Engineer: The surface our minibinder covers is mostly helices and loops, with hydrophobic side chains lying among charged ones. It belongs to a bacterial PTS EIIA type-2 domain-containing protein.

The target sequence is: MELFREDLIKLKYFALDKKSCLSEMVEYLVEKNIVKSHDDFFRAIMERESIMSTGIGKGVAIPHARSNVVNEFKILVYILDNELDFEAIDEQPVKIIFMIAVPEAKKEEYMKVLSSISNFLRAEEKREKLLHLSDKKEILKILKEIES

The 67-residue starting binder is: MTSAEIAGMKEKYDAKIKQVKTKREANAFFEELFNMYKAADSDELDRALENFIDKLLLHLYWLPNDQ

Folding the sequences together gives this model.
Amino acid sequence: MELFREDLIKLKYFALDKKSCLSEMVEYLVEKNIVKSHDDFFRAIMERESIMSTGIGKGVAIPHARSNVVNEFKILVYILDNELDFEAIDEQPVKIIFMIAVPEAKKEEYMKVLSSISNFLRAEEKREKLLHLSDKKEILKILKEIES
Amino acid sequence: MTSAEIAGMKEKYDAKIKQVKTKREANAFFEELFNMYKAADSDELDRALENFIDKLLLHLYWLPNDQ
């Protein structure tokens, strides 16, 4: 299943705050026809955030939701130019955001993909590559390891 | 499963997640939750199990690499 695309990777993004960053990421998914409704998907994302922050630690956030307004199972990757207060569970700022958009019908794939992403992002080597590579094609190649 | 039973599960499973110390224990608990998730018969149970699996996977993120 194709989860990543080059045009779903943004480098050196300057994030003003958690809420506006998440709203802009959702708007971009609407622009790409991944998501049908900004407000409905943003609400689903923020409802999931309200349970427990997806700022899971070590500079990483994985905002995610399964919703009927999602057309395709895709992951939008932002690599930030600044440090963002994401209310992360280790109280550290975030620089890597994987927004995971899940179609309603894909609930088994959802849990498997979350597991694969978490396992990939645990590795310091992978996080360092995402932070320092400047070529989206090279980043995409590394991200494709999650799809295997 | 009733709303009251789901609420009781929340307390029980939140505590159980904290007791998981190894990757092997996390995988065993993931299998339990995932089987329940596949069989869930209501939207409330479906979402509750998503949340428990989500929390377990975040806990696993911090566990040591072994076992």

Analyst: Every structure and every effect on binding here is computed, not measured. Each mutant is compared with the parent, meaning the best design so far.

Engineer: What do D46K and Y61F do together?

Analyst: The pair is predicted to be harmful. In the binder's third helix, Asp46 forms salt bridges with target Arg66 and Lys107, while Tyr61 hydrogen-bonds to the backbone of target Gly57. The mutant has no reliable modelled pose, so repulsion between the new lysine and those positive residues is only an inference.

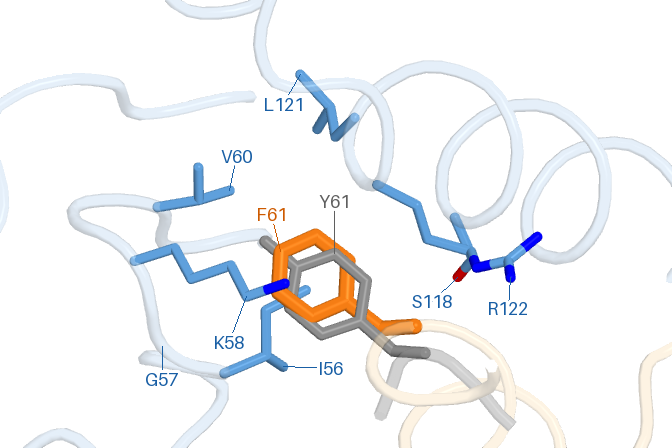
Y61F near target Ile56, Gly57 and Arg122, with the old side chain gray, the new one orange and target residues blue. Each close-up shows one of several predicted models, with close polar atoms joined by dashes; some don't hold up in repeat predictions, and the text doesn't count them.

Engineer: And D46Y with Y61D?

Analyst: This mutant is predicted to bind far more weakly, and its placement is uncertain. The parent's Tyr61 rests against target Ile56, Gly57, Lys58, Leu121 and Arg122. A short, charged aspartate probably suits that patch poorly, and tyrosine at 46 cannot form the old salt bridges.

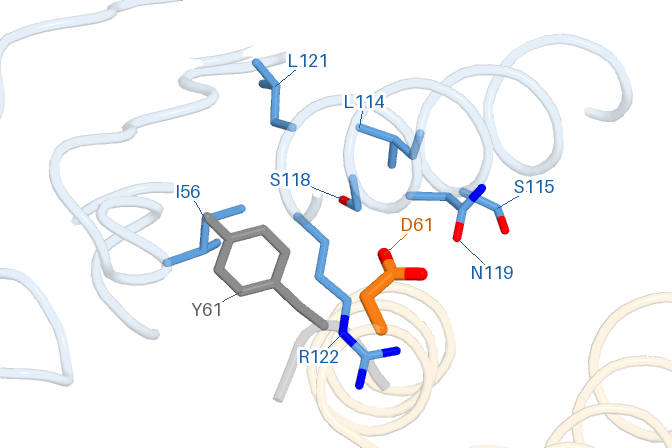
Y61D with target Ile56, Ser118, Leu121 and Arg122.

Engineer: What about Y37Q with D46K?

Analyst: The predicted effect is strongly negative. Tyr37, in the binder's second helix, lies against target Lys107 and Met111 and hydrogen-bonds with that lysine. The mutant removes this ring and reverses the charge at 46, but gives no dependable structure to show the consequences.

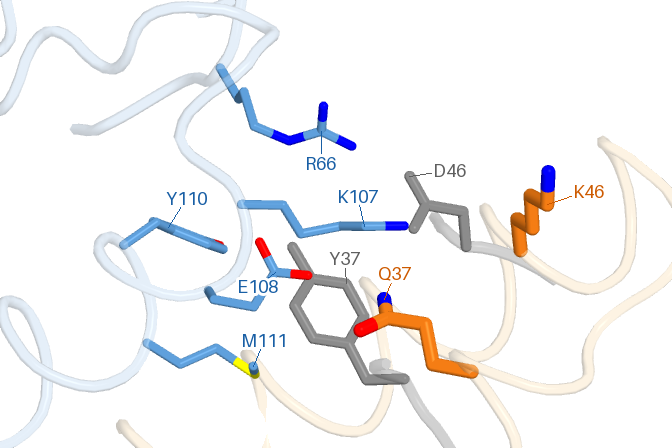
Y37Q and D46K with target Arg66, Lys107 and Met111.

Engineer: How do E50R and W62Q fare?

Analyst: They make a poorer predicted binder. Binder Glu50 loses its salt bridge to target Arg66, and the new arginine sits near the like charge of target Arg48. Binder Trp62 hydrogen-bonds to the target's Ile56 backbone and covers Gly57, Lys58 and Asp90, whereas glutamine just meets Ile89. Either change could be responsible.

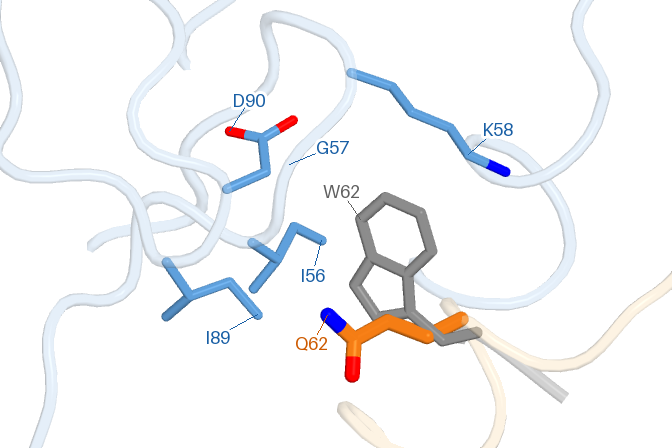
W62Q with target Ile56, Gly57, Lys58, Ile89 and Asp90.

Engineer: What does Y37K do alone?

Analyst: It is predicted to be harmful, and no trustworthy pose emerges. Lysine replaces the ring that contacts target Met111 and puts a positive charge where target Lys107 would lie. Since this is a single change, it suggests that the binder's Tyr37 matters in itself.

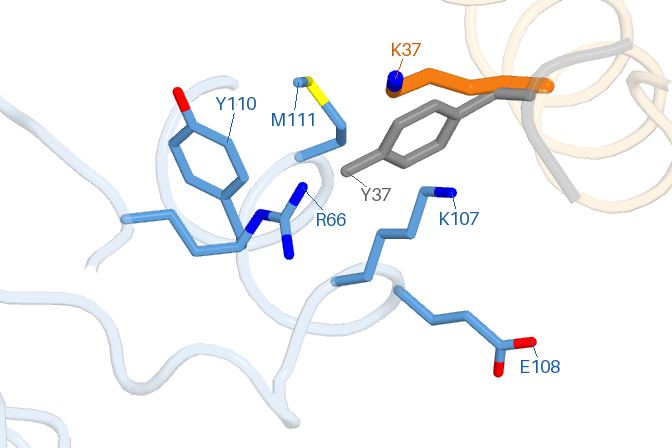
Y37K with target Lys107, Tyr110 and Met111.

Engineer: Suppose we combine K38R and N51F.

Analyst: The predicted effect is neutral, so the parent stays. Binder Arg38 adds a salt bridge to target Glu108, and Phe51 settles against target Ile51, which asparagine only grazes. Meanwhile binder Glu50 loses contact with target Tyr110. The added contacts bring no evident net gain.

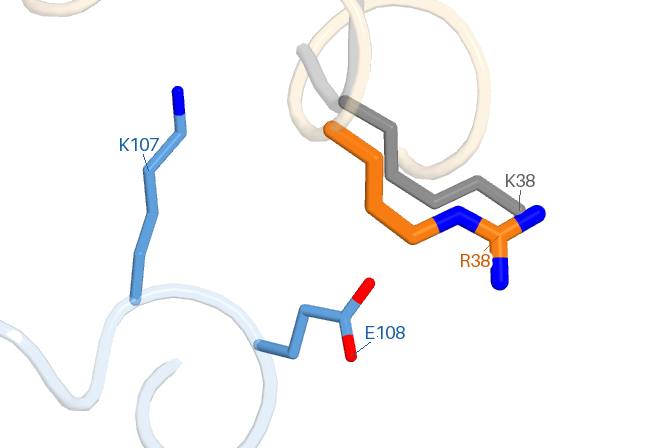
K38R with target Lys107 and Glu108.

Engineer: And Y61F by itself?

Analyst: It is predicted to be harmless, though it is not carried forward. Phenylalanine keeps the ring's packing and gives up the hydrogen bond to the backbone of target Gly57. The ring therefore seems to matter more than the hydroxyl, which points to D46K as the likely problem in the first mutant.

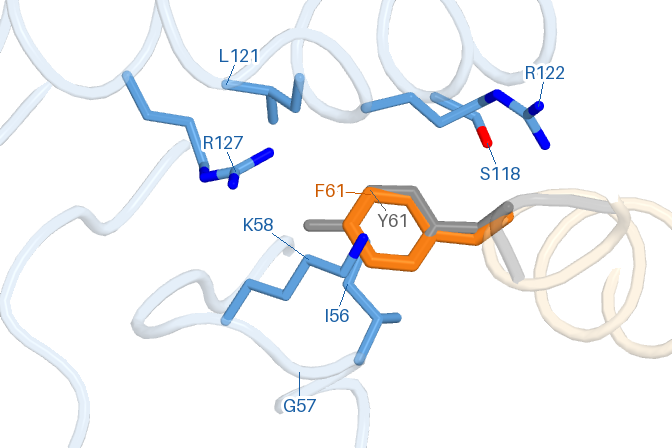
Y61F with target Ile56, Gly57, Lys58, Leu121 and Arg122.

Engineer: What happens with F34W and Y61D?

Analyst: The mutant is predicted to bind more weakly. Binder Trp34 keeps phenylalanine's contacts with target Glu108 and Met111 but loses Lys112. Binder Asp61 trades the ring's broad packing for a hydrogen bond to target Ser118, and binder Trp62 loses part of its hold on the target loop. That fits a need for a ring at 61, though F34W may contribute.

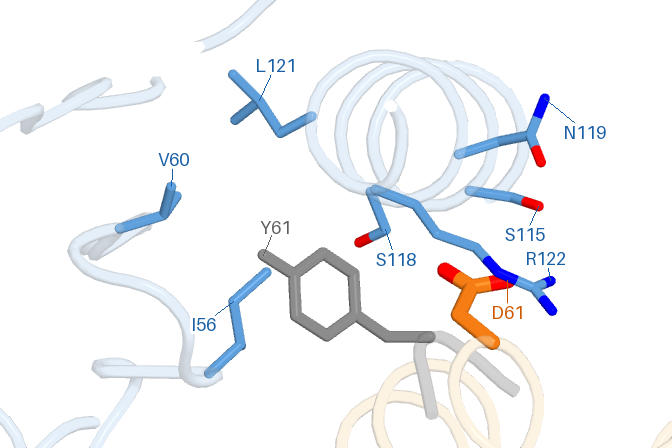
Y61D with target Ile56, Ser118, Leu121 and Arg122.

Engineer: What does L60R do?

Analyst: It gives a far better predicted binder, which becomes the parent. Leu60, in the binder's third helix, only brushes target Arg122. Arginine hydrogen-bonds to the side chain and backbone of target Ser115 and to Ser118, while its own backbone bonds to target Arg122. Its length and multiple hydrogen-bond donors appear to suit this polar stretch of helix.

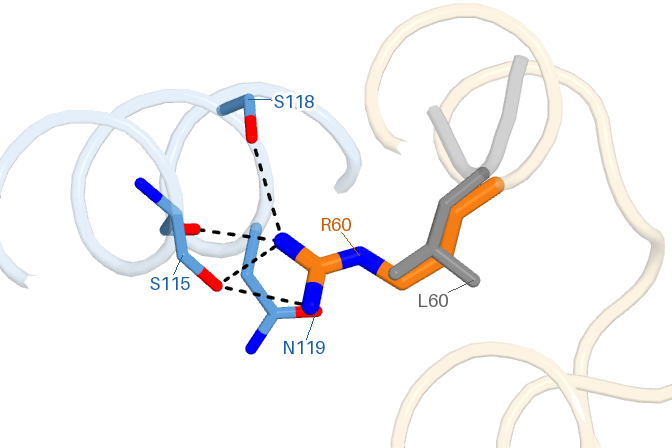
L60R with target Ser115, Ser118 and Asn119.

Engineer: How about F30L with Y37W?

Analyst: Together they are predicted to be very harmful. In this parent, Phe30 lies against target Met111 and Ser115, while leucine hardly reaches Met111. Binder Trp37 stays on target Lys107 but exchanges Met111 for Tyr110, and binder Phe34, Lys38 and Leu57 also lose contacts. Looser packing around the methionine is a plausible cause.

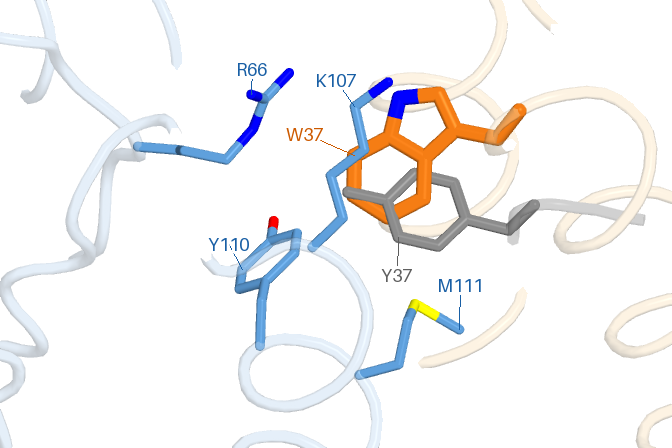
Y37W with target Lys107, Tyr110 and Met111.

Engineer: And R60H with N65D?

Analyst: That mutant is a far poorer predicted binder. Binder His60 retains the backbone bond to target Arg122 but loses the bonds to Ser115 and Ser118. In the binder's tail, Asp65 turns a hydrogen bond with target Arg122 into a salt bridge, which apparently cannot make up for losing the serines.

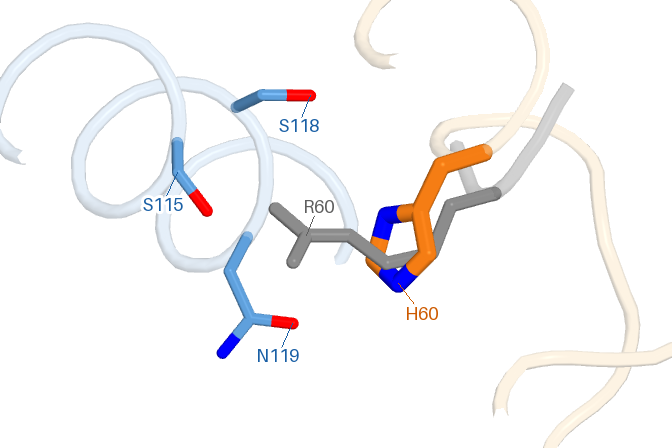
R60H with target Ser115, Ser118 and Asn119.

Engineer: What comes of D46T and D54A?

Analyst: The predicted effect is positive, and both join the parent. Binder Thr46 gives up the salt bridges to target Arg66 and Lys107. Binder Ala54 gives up a salt bridge to target Arg48 and a hydrogen bond to His64. Elsewhere, binder Tyr37 regains a bond to the target's Lys107 backbone, and binder Glu50 gains contact with target Met111 as Phe30 loses it. These contacts do not readily explain the improvement.

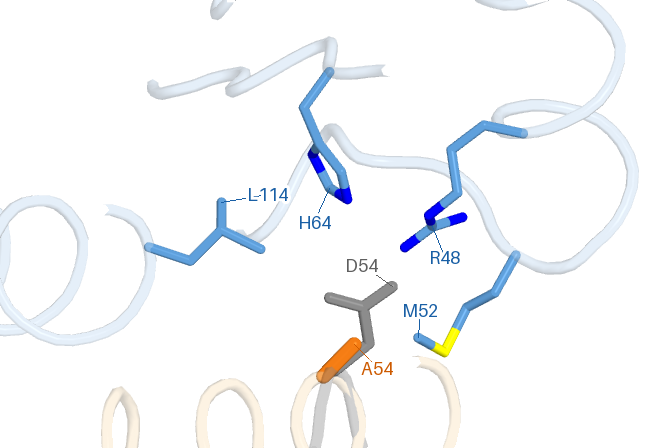
D54A with target Arg48, Met52, His64 and Leu114.

Engineer: What about Y37L and R60S?

Analyst: The mutant is predicted to bind far more weakly and cannot be placed with confidence. Leucine lacks the ring and hydroxyl that tyrosine presents to target Lys107 and Met111, and serine is presumably too short to span target Ser115 and Ser118. Their shares of the loss cannot be separated.

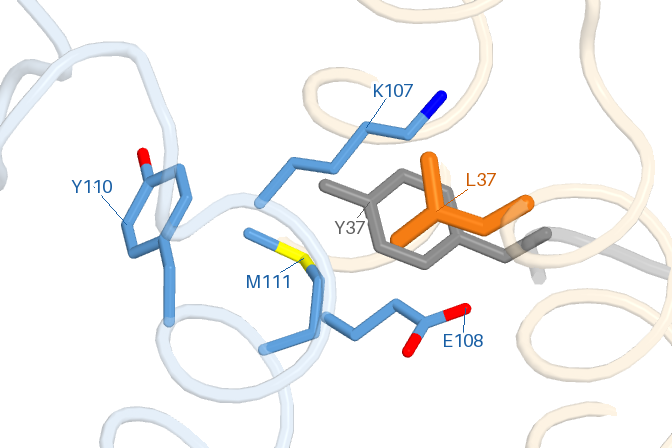
Y37L with target Lys107, Tyr110 and Met111.

Engineer: How do K23L and L58T compare with the parent?

Analyst: They are predicted to be helpful, and both are kept. Lys23, in the binder's second helix, hydrogen-bonds to target Asn119 but sits near the positive Arg122. Leucine loses that bond and rests against the arginine. Binder Thr58 keeps leucine's contacts with target Met52 and Ile56 but loses Ile89, as does binder Trp62. Relief of charge repulsion may explain the gain, but neither change is isolated.

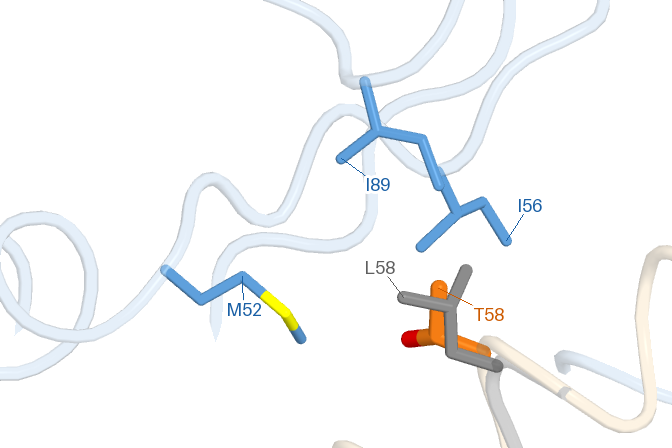
L58T with target Met52, Ile56 and Ile89.

Engineer: And Y61F paired with N65P?

Analyst: The pair is predicted to be harmless, leaving the parent as it is. Binder Phe61 again preserves the ring's packing without the bond to target Gly57. Proline at 65 loses asparagine's hydrogen bond to target Arg122, so that bond also looks dispensable.

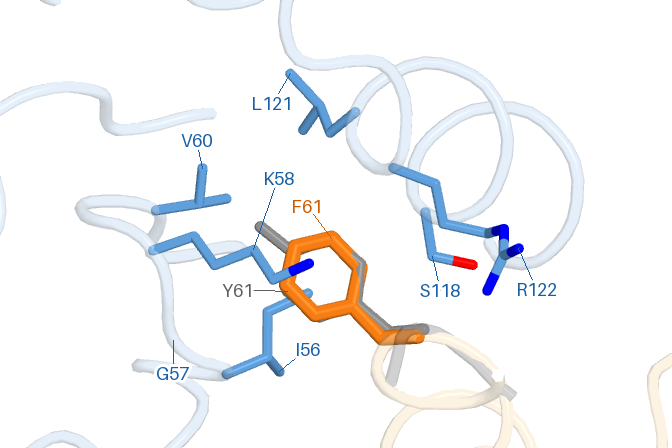
Y61F with target Ile56, Gly57, Leu121 and Arg122.

Engineer: What does L23Q do?

Analyst: Its predicted effect is neutral, and leucine stays. Glutamine lies against target Arg122 as leucine does, suggesting that this binder position need not be hydrophobic.

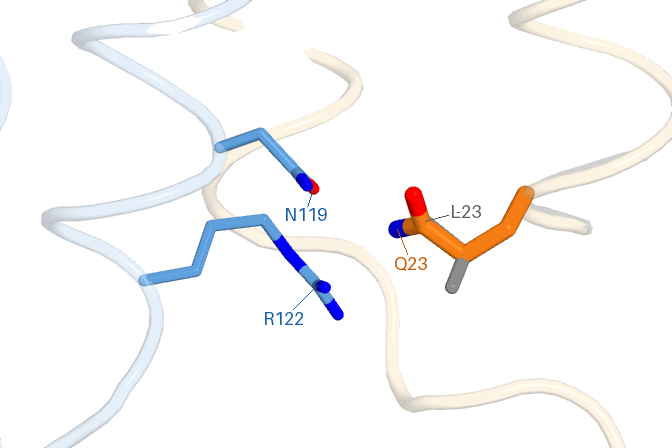
L23Q with target Asn119 and Arg122.

Engineer: And L23V?

Analyst: This mutant is predicted to bind about as tightly as the parent and is not adopted. Valine scarcely reaches target Arg122, while binder Arg60 picks up contact with target Asn119. With leucine, glutamine and valine all comparable, the absence of positive charge may matter more here than packing.

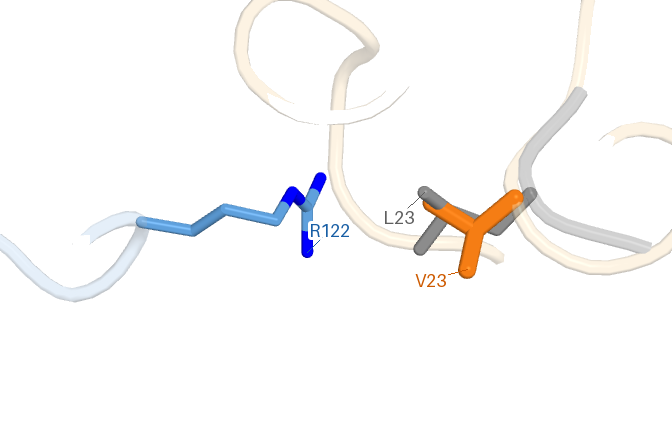
L23V with target Arg122.

Engineer: What about the charge reversal R47D?

Analyst: It is predicted to be harmless, with no gain to carry forward. Binder Arg47 forms a salt bridge with target Glu104 and bonds to the backbone of target Arg66, but also sits near that arginine's charge. Aspartate drops all of this, and binder Asp43 is no longer close to Glu104. Lost attraction and lost repulsion may cancel.

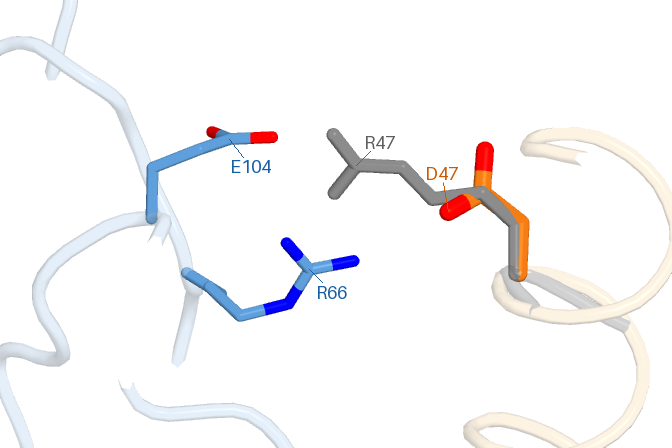
R47D with target Arg66 and Glu104.

Engineer: And R47A with N51Q?

Analyst: The predicted effect is again neutral, so the parent stands. Binder Ala47 makes no lasting target contact, while Gln51 leans on target Ile51 more fully than asparagine does. As in the earlier mutants, neither Arg47's interactions nor extra contact with Ile51 seems decisive.

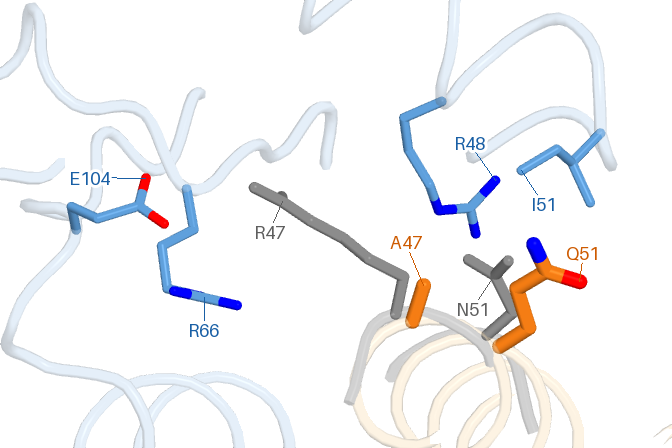
R47A and N51Q with target Arg48, Ile51, Arg66 and Glu104.

Engineer: Which design is best overall?

Analyst: The one carrying K23L, D46T, D54A, L58T and L60R. It is predicted to bind far more tightly than the start, with a confidently modelled interface.

Its sequence is: MTSAEIAGMKEKYDAKIKQVKTLREANAFFEELFNMYKAADSDELTRALENFIAKLLTHRYWLPNDQ

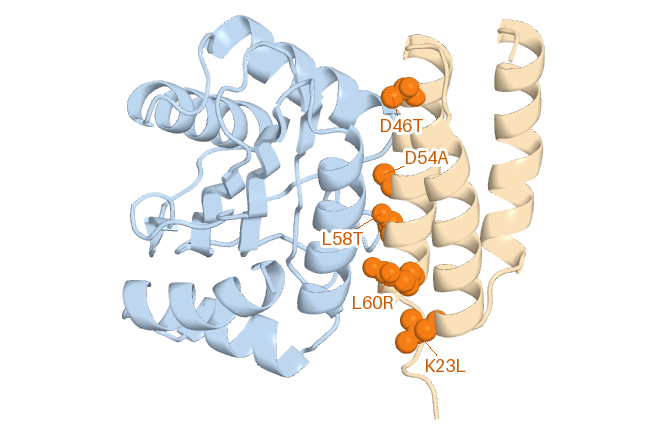
The whole final complex, with the target pale blue, the binder pale orange and side chains that differ from the start as orange spheres.

Engineer: So what does this target want from a binder?

Analyst: The predictions most clearly favor arginine at binder position 60, hydrogen-bonding to target Ser115 and Ser118. They favor tyrosine at 37 against target Lys107 and Met111, and either tyrosine or phenylalanine at 61, between the target's Ile56 loop and its Leu121 and Arg122.

Around these, binder Phe30, Phe34, Ile53 and Leu57 cover the helix bearing target Met111, Trp62 covers the loop, and Glu50 pairs with target Arg66, though none is varied alone. Paired changes support an uncharged residue at 23 and small, neutral side chains at 46, 54 and 58. Positions 38, 47, 51 and 65 tolerate the replacements tried.

The predictions argue against shortening Arg60, replacing Tyr37 or putting aspartate at 61. Less directly, they also argue against positive charge at binder positions 23, 46 and 50, where it faces the target's own arginines and lysine.